User: The target is a DUF6457 domain-containing protein from Corynebacterium, possibly just one domain of it, and the binder is an antibody Fv.

Target: MNTPAEGSPAKGSPEEMLSAHAWLDQVASELGLPEEVVRTNIKGILDLTSAVAHNRSRPAAPVTAFLVGLAAGHAASGSAEGNPSADNYSAAAGARITGVTDLALGKN

Starting binder: VH: QVQLQESGPGLVAPSQSLSITCTVSGFSLTYYFVNWVRQPPGKGLEWLGMILYDGSTLYNSALKSRLSISKDNSKSQVFLKMNSLHTDDTARYYCARPSFPALKYWGQGTTVTVSS VL: DIVLTQSPASLSASVGETVTITCRASGNVNNLLAWYQQKQGKSPQLLVYYATKLADGVPSRFSGSGSGTQYSLKINSLQPDDFGSYYCQHSLYRYTFGGGTKLEIK

Where does the antibody sit?

Model: On a mostly helical surface, where target L18 offers a hydrophobic patch and E15, H21, E35 and R39 offer polar partners. Numbering is sequential along each chain, not by an antibody scheme. All structures and outcomes here come from computer modelling, not measurement.

User: With heavy-chain Y31G and light-chain Y50L, would you predict a stronger or weaker binder?

Model: Weaker. Y31 lies against target R39 and T40, and Y50 hydrogen-bonds to the target Q26 backbone. Glycine has no side chain and leucine no hydroxyl, so either loss may matter. The variant has no reliable placement.

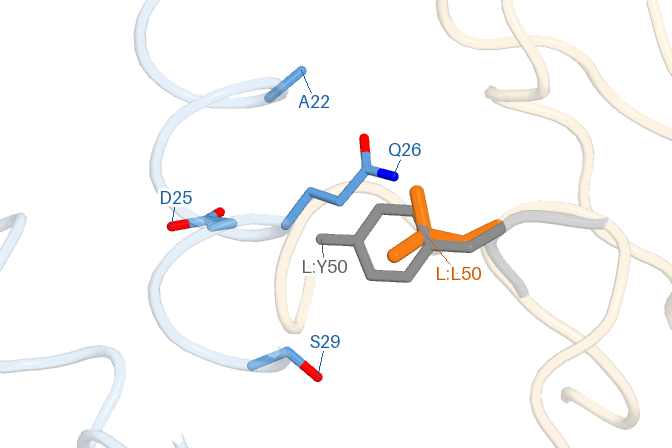
Light-chain Y50L is overlaid on the parent pose near target D25 and Q26, with the old side chain gray, the new one orange and target residues blue. Throughout, dashed lines are the polar contacts of just the one model drawn; some don't hold up in repeat predictions, and the text doesn't count them.

User: Are heavy-chain F33T and light-chain Y49T predicted to weaken the interaction?

Model: Yes, they weaken it, and the pose becomes uncertain. F33 covers target L18 and H21, which threonine may be too short to do. Framework Y49 has no steady target contact but could support nearby loops.

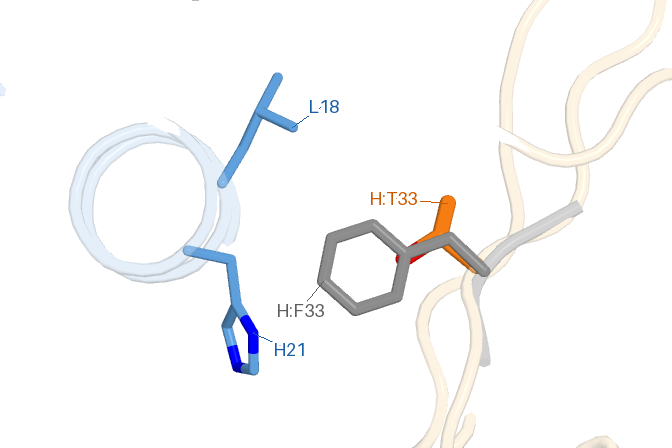
Heavy-chain F33T is overlaid on the parent pose beside target L18 and H21.

User: Is predicted binding worse or better with heavy-chain Y32F and F100R?

Model: Better, so this becomes the parent sequence. F32 keeps target R39 and adds E35. In CDR-H3, F100 only grazes the target, whereas the long, polar R100 reaches target S29 and hydrogen-bonds to the L33 backbone. Either mutation could be responsible.

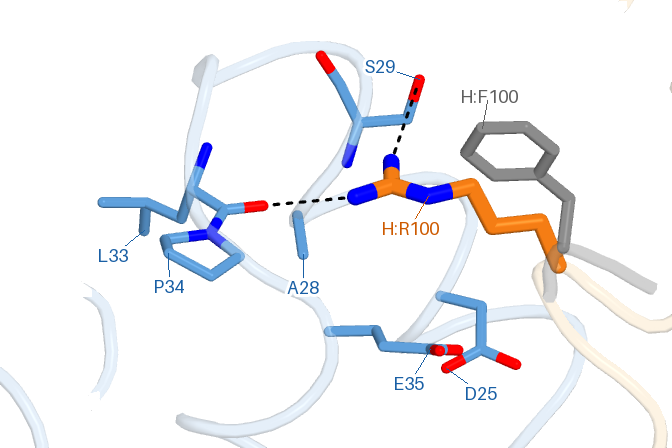
Heavy-chain F100R is shown with target D25, S29, L33 and E35.

User: Would heavy-chain L58V with light-chain Y93T give a stronger or weaker predicted binder?

Model: Weaker. V58 keeps target P14 and E15 but loses L18, while T93 keeps P9 but loses E15 and S19. The shorter side chains probably leave this helix less covered.

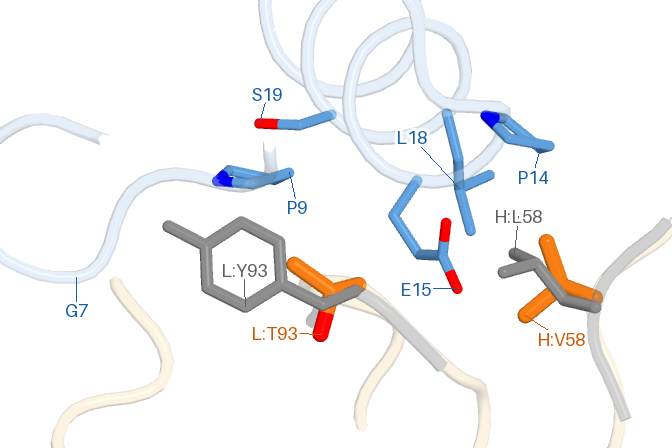
Light-chain Y93T and heavy-chain L58V are shown with target P9, P14, E15, L18 and S19.

User: Do heavy-chain Y31F and R100Y weaken the modelled interaction?

Model: Yes, greatly. They remove a hydroxyl near target R39 and T40 and the arginine that bonds to the target L33 backbone. Without a dependable pose, the cause stays unclear.

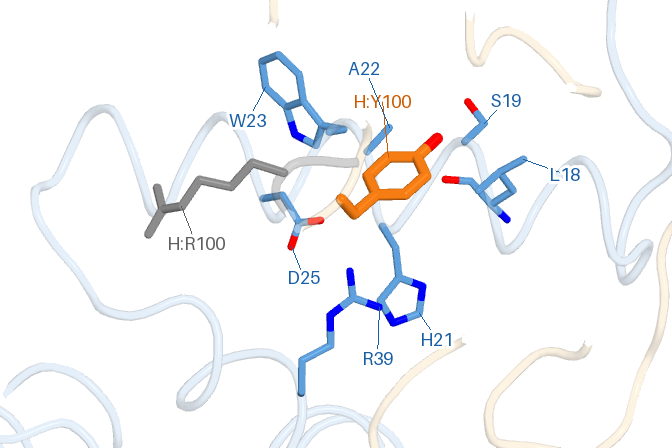
Heavy-chain R100Y is overlaid on the parent pose near target H21, A22, D25 and R39.

User: Is binding expected to be worse or better with heavy-chain S56I, L58G and R100S?

Model: Much worse, with no trustworthy pose. Isoleucine adds bulk beside target P14, glycine removes the side chain covering P14, E15 and L18, and serine probably cannot reach L33. Their effects cannot be separated.

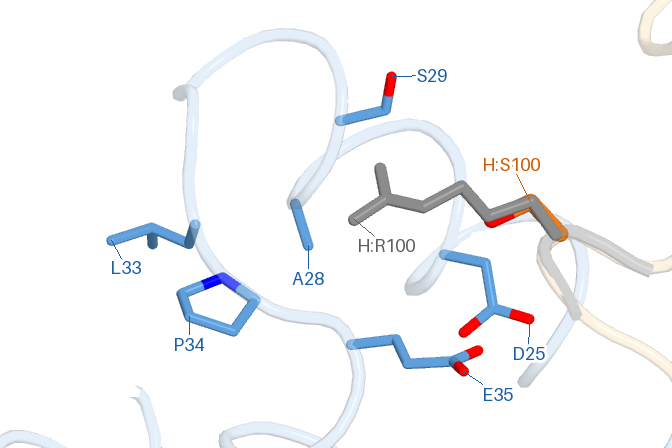
Heavy-chain R100S is overlaid on the parent pose near target S29, L33 and E35.

User: Would you predict stronger or weaker binding with heavy-chain Y31W and L58F?

Model: Far weaker. Both enlarge side chains already touching the target, Y31 at R39 and T40, and L58 around P14 and L18. Crowding is plausible, but the structure is too uncertain to show it.

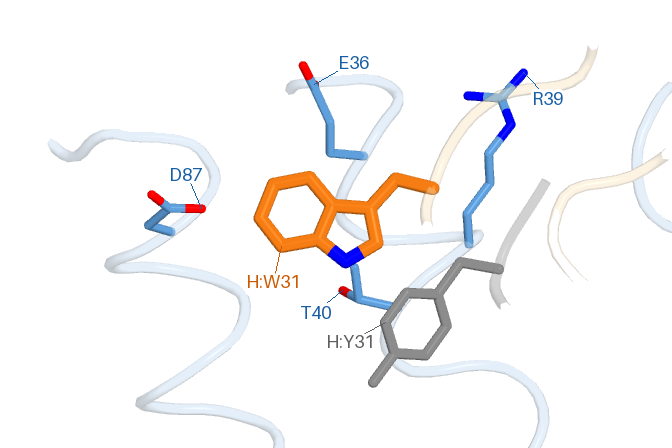
Heavy-chain Y31W is shown with target E36, R39 and T40.

User: Do heavy-chain F33E and Y53D, with light-chain Y93F, weaken the predicted interaction?

Model: No, it tightens, and this becomes the parent sequence. Position 33 trades contact with target M17, L18 and H21 for a hydrogen bond to H21 and a salt bridge with R39, while heavy-chain L52 picks up L18. D53 only skims target M17 and H21, and F93 keeps the tyrosine's contacts. The heavy-chain Y31 backbone also bonds to target R39, though R100 loses its bond to L33. The charge pairing is a likely contributor, but is not tested alone.

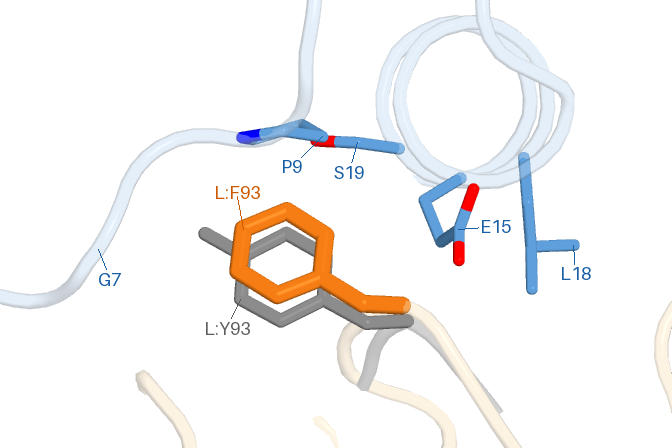
Light-chain Y93F is shown with target P9, E15 and S19.

User: Is modelled binding worse or better with heavy-chain R100N and light-chain K53R?

Model: Neither; it is about unchanged, and the parent sequence stays. Position 100 swaps a hydrogen bond to target S29 for one from its backbone to D25. R53 forms a salt bridge with target E30, where lysine has no steady contact. A new salt bridge evidently does not guarantee a net gain.

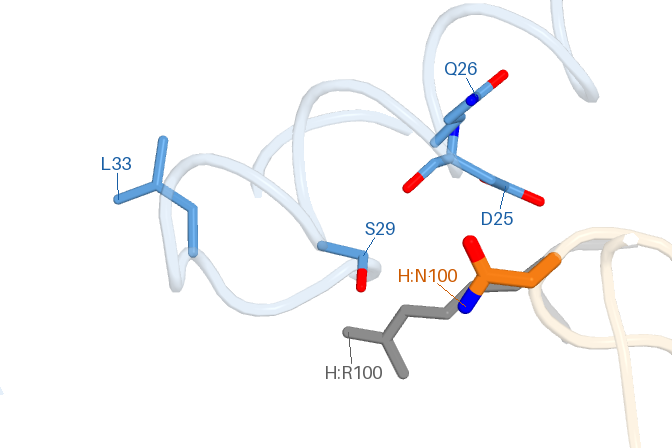
Heavy-chain R100N is shown with target D25 and S29.

User: Would heavy-chain E33T with light-chain L92F make a stronger or weaker predicted binder?

Model: Much weaker, with no settled pose. Threonine cannot replace glutamate's salt bridge to target R39, which may explain it. However, F92 also adds bulk where leucine has no steady target contact.

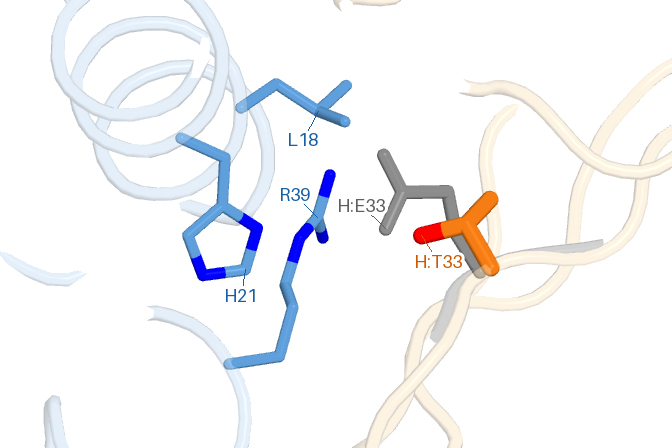
Heavy-chain E33T is shown with target L18, H21 and R39.

User: Are heavy-chain P101L and light-chain L32F expected to weaken the interaction?

Model: No, it tightens, giving a new parent sequence. L101 keeps proline's contact with target A22, and F32 joins it, whereas L32 has drifted out of steady contact. Alanine's small side chain plausibly leaves room for larger hydrophobic partners.

The pose also shifts. Heavy-chain R100 and light-chain Y50 bond to target D25, and light-chain L92 meets L18. Heavy-chain E33 loses its bond to target H21, and R97 its salt bridge with E35. The gain may reflect this whole rearrangement.

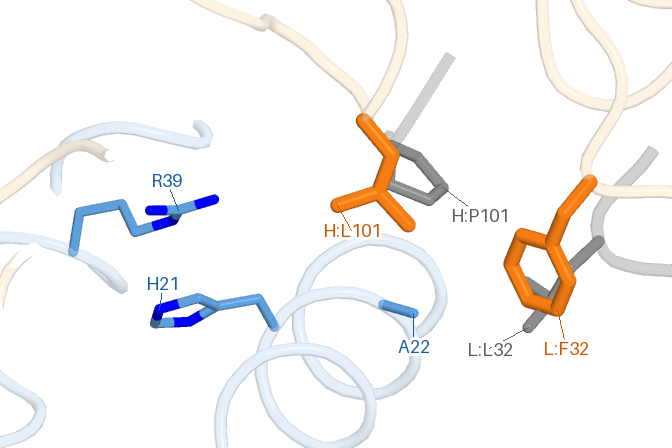
Heavy-chain P101L and light-chain L32F are shown with target H21, A22 and R39.

User: Is predicted binding worse or better with heavy-chain F32L and light-chain F93L?

Model: Far worse. L32 keeps target R39 but loses E36. L93 still touches target E15 and L18, though its neighbour L92 loses L18. Flat rings may fit these surfaces better, but such modest contact changes hardly explain so large a drop.

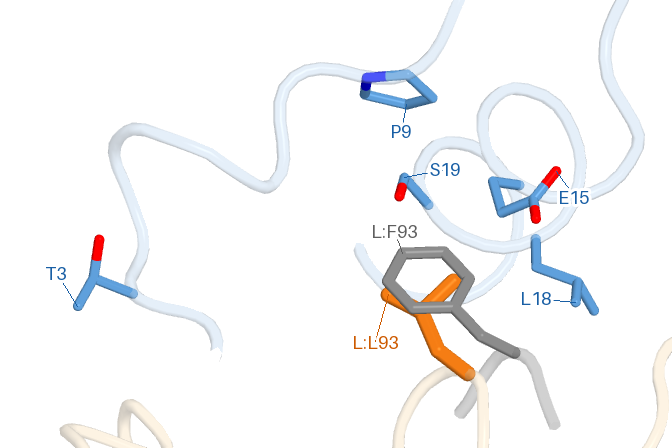
Light-chain F93L is shown with target E15, L18 and S19.

User: With heavy-chain Y31T and R100H, is the predicted binder stronger or weaker?

Model: Stronger, and both carry into the parent sequence. T31 keeps the backbone hydrogen bond to target R39 and contact with T40, and now also rests against R39. H100 replaces the salt bridge to target D25 with a hydrogen bond, and its backbone bonds to E35. A compact polar ring may suit the space between these acids.

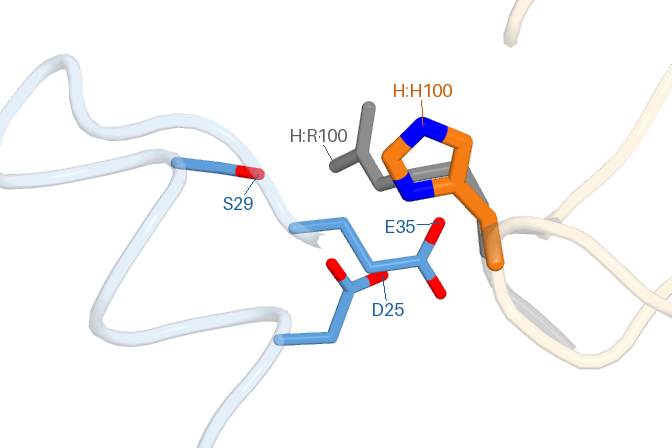
Heavy-chain R100H is shown with target D25, S29 and E35.

User: Do light-chain Y50S and L92N weaken the computed interaction?

Model: Yes, they weaken it. Y50 touches target M1 and hydrogen-bonds to D25, and L92 lies against P4 and L18. Neither replacement holds a steady contact, probably because serine is too short and asparagine too polar.

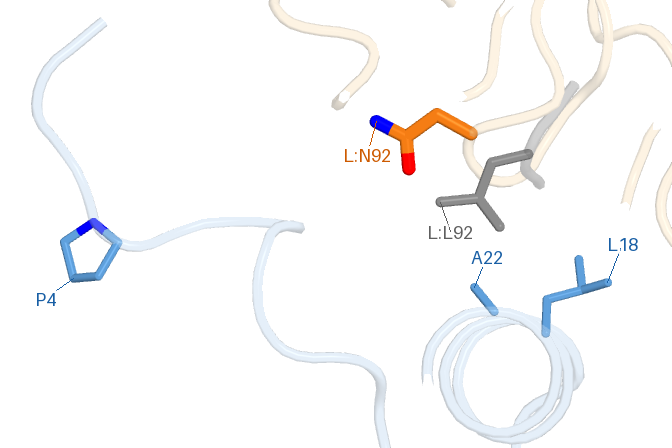
Light-chain L92N is shown with target P4, L18 and A22.

User: Is binding predicted to be worse or better with heavy-chain L52I, S56I and H100R?

Model: Much worse. L52 covers target P14, M17 and L18, while I52, branched nearer the backbone, barely reaches that patch. I56 gains firmer contact with target P14, and R100 regains its bonds to D25 and L33. But heavy-chain D53 loses the hydrogen bond it now makes to target H21, and the light chain loses M1. These losses may outweigh the gains.

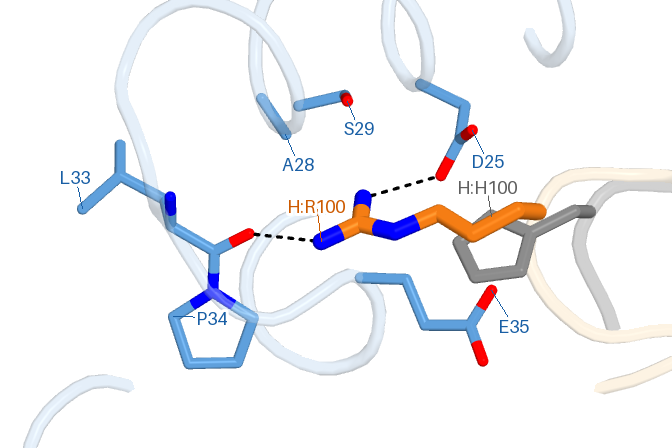
Heavy-chain H100R is shown with target D25, S29, L33 and E35.

User: Would heavy-chain E33Y and H100K give stronger or weaker predicted binding?

Model: Far weaker. Y33 touches target L18 but gives up the R39 salt bridge. K100 keeps only its backbone bond to target E35, losing D25. Heavy-chain T31 and D53 also lose their bonds to target R39 and H21, suggesting that the polar network loosens together.

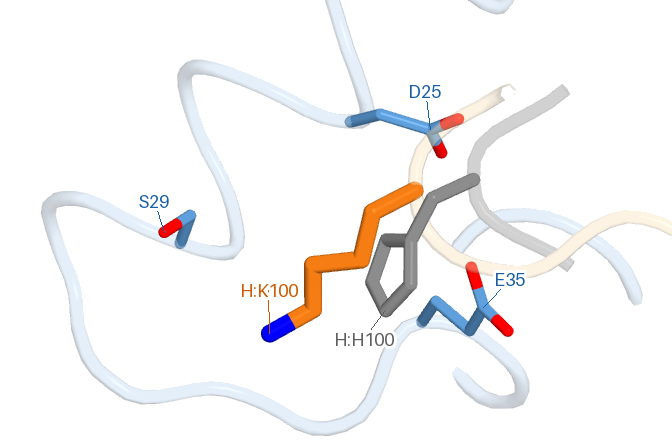
Heavy-chain H100K is shown with target D25, S29 and E35.

User: Do heavy-chain T31M, F32D and L101E weaken the predicted interaction?

Model: Yes, severely, and no reliable pose emerges. M31 lengthens the side chain beside target R39 and T40. D32 replaces a ring next to the acidic target E35 and E36, and E101 puts charge where leucine meets A22. Repulsion and buried charge are plausible causes.

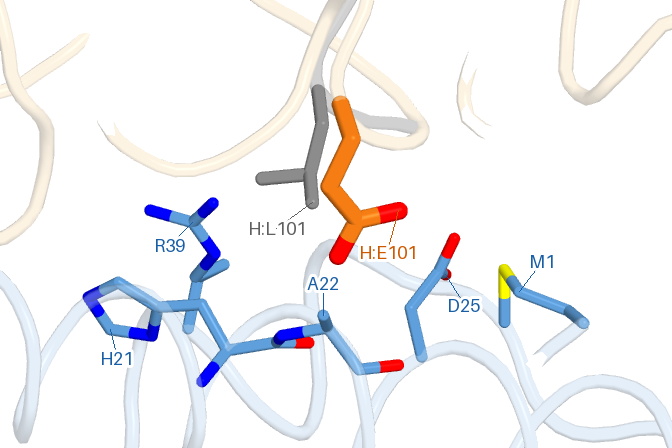
Heavy-chain L101E is overlaid on the parent pose near target H21, A22 and D25.

User: Which design comes out best overall?

Model: The parent sequence from the round with heavy-chain Y31T and R100H. It also carries heavy-chain Y32F, F33E, Y53D and P101L, and light-chain L32F and Y93F. Its interface is confidently modelled, and its predicted binding is far better than the starting design's.

Final binder: VH: QVQLQESGPGLVAPSQSLSITCTVSGFSLTTFEVNWVRQPPGKGLEWLGMILDDGSTLYNSALKSRLSISKDNSKSQVFLKMNSLHTDDTARYYCARPSHLALKYWGQGTTVTVSS VL: DIVLTQSPASLSASVGETVTITCRASGNVNNFLAWYQQKQGKSPQLLVYYATKLADGVPSRFSGSGSGTQYSLKINSLQPDDFGSYYCQHSLFRYTFGGGTKLEIK

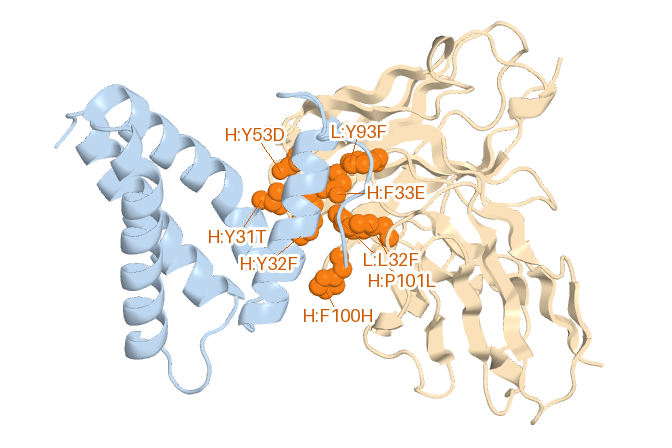
The whole final complex is shown with the target pale blue, the binder pale orange and side chains that differ from the start as orange spheres.

User: What does this target want from a binder?

Model: The predictions favor hydrophobic cover with well-placed polar partners, though mutations come in groups, so individual roles are inferred.

Target L18 and its neighbours suit heavy-chain M50 and L52 and light-chain L92 and F93. Target A22 suits heavy-chain L101 and light-chain F32, whose ring also meets the target's N-terminus.

Around target R39, the predictions favor an acid at heavy-chain 33, a small threonine at 31 and an aromatic ring at 32. Target D25 takes hydrogen bonds from heavy-chain H100 and light-chain Y50, and E35 from heavy-chain S99 and the H100 backbone. Heavy-chain D53 pairs with target H21, and light-chain R94 with E15.

They argue against losing the acid at heavy-chain 33, adding acids at heavy-chain 32 and 101, replacing the heavy-chain leucines at 52 and 58, or shrinking the aromatic side chains at heavy-chain 32 and light-chain 50 and 93.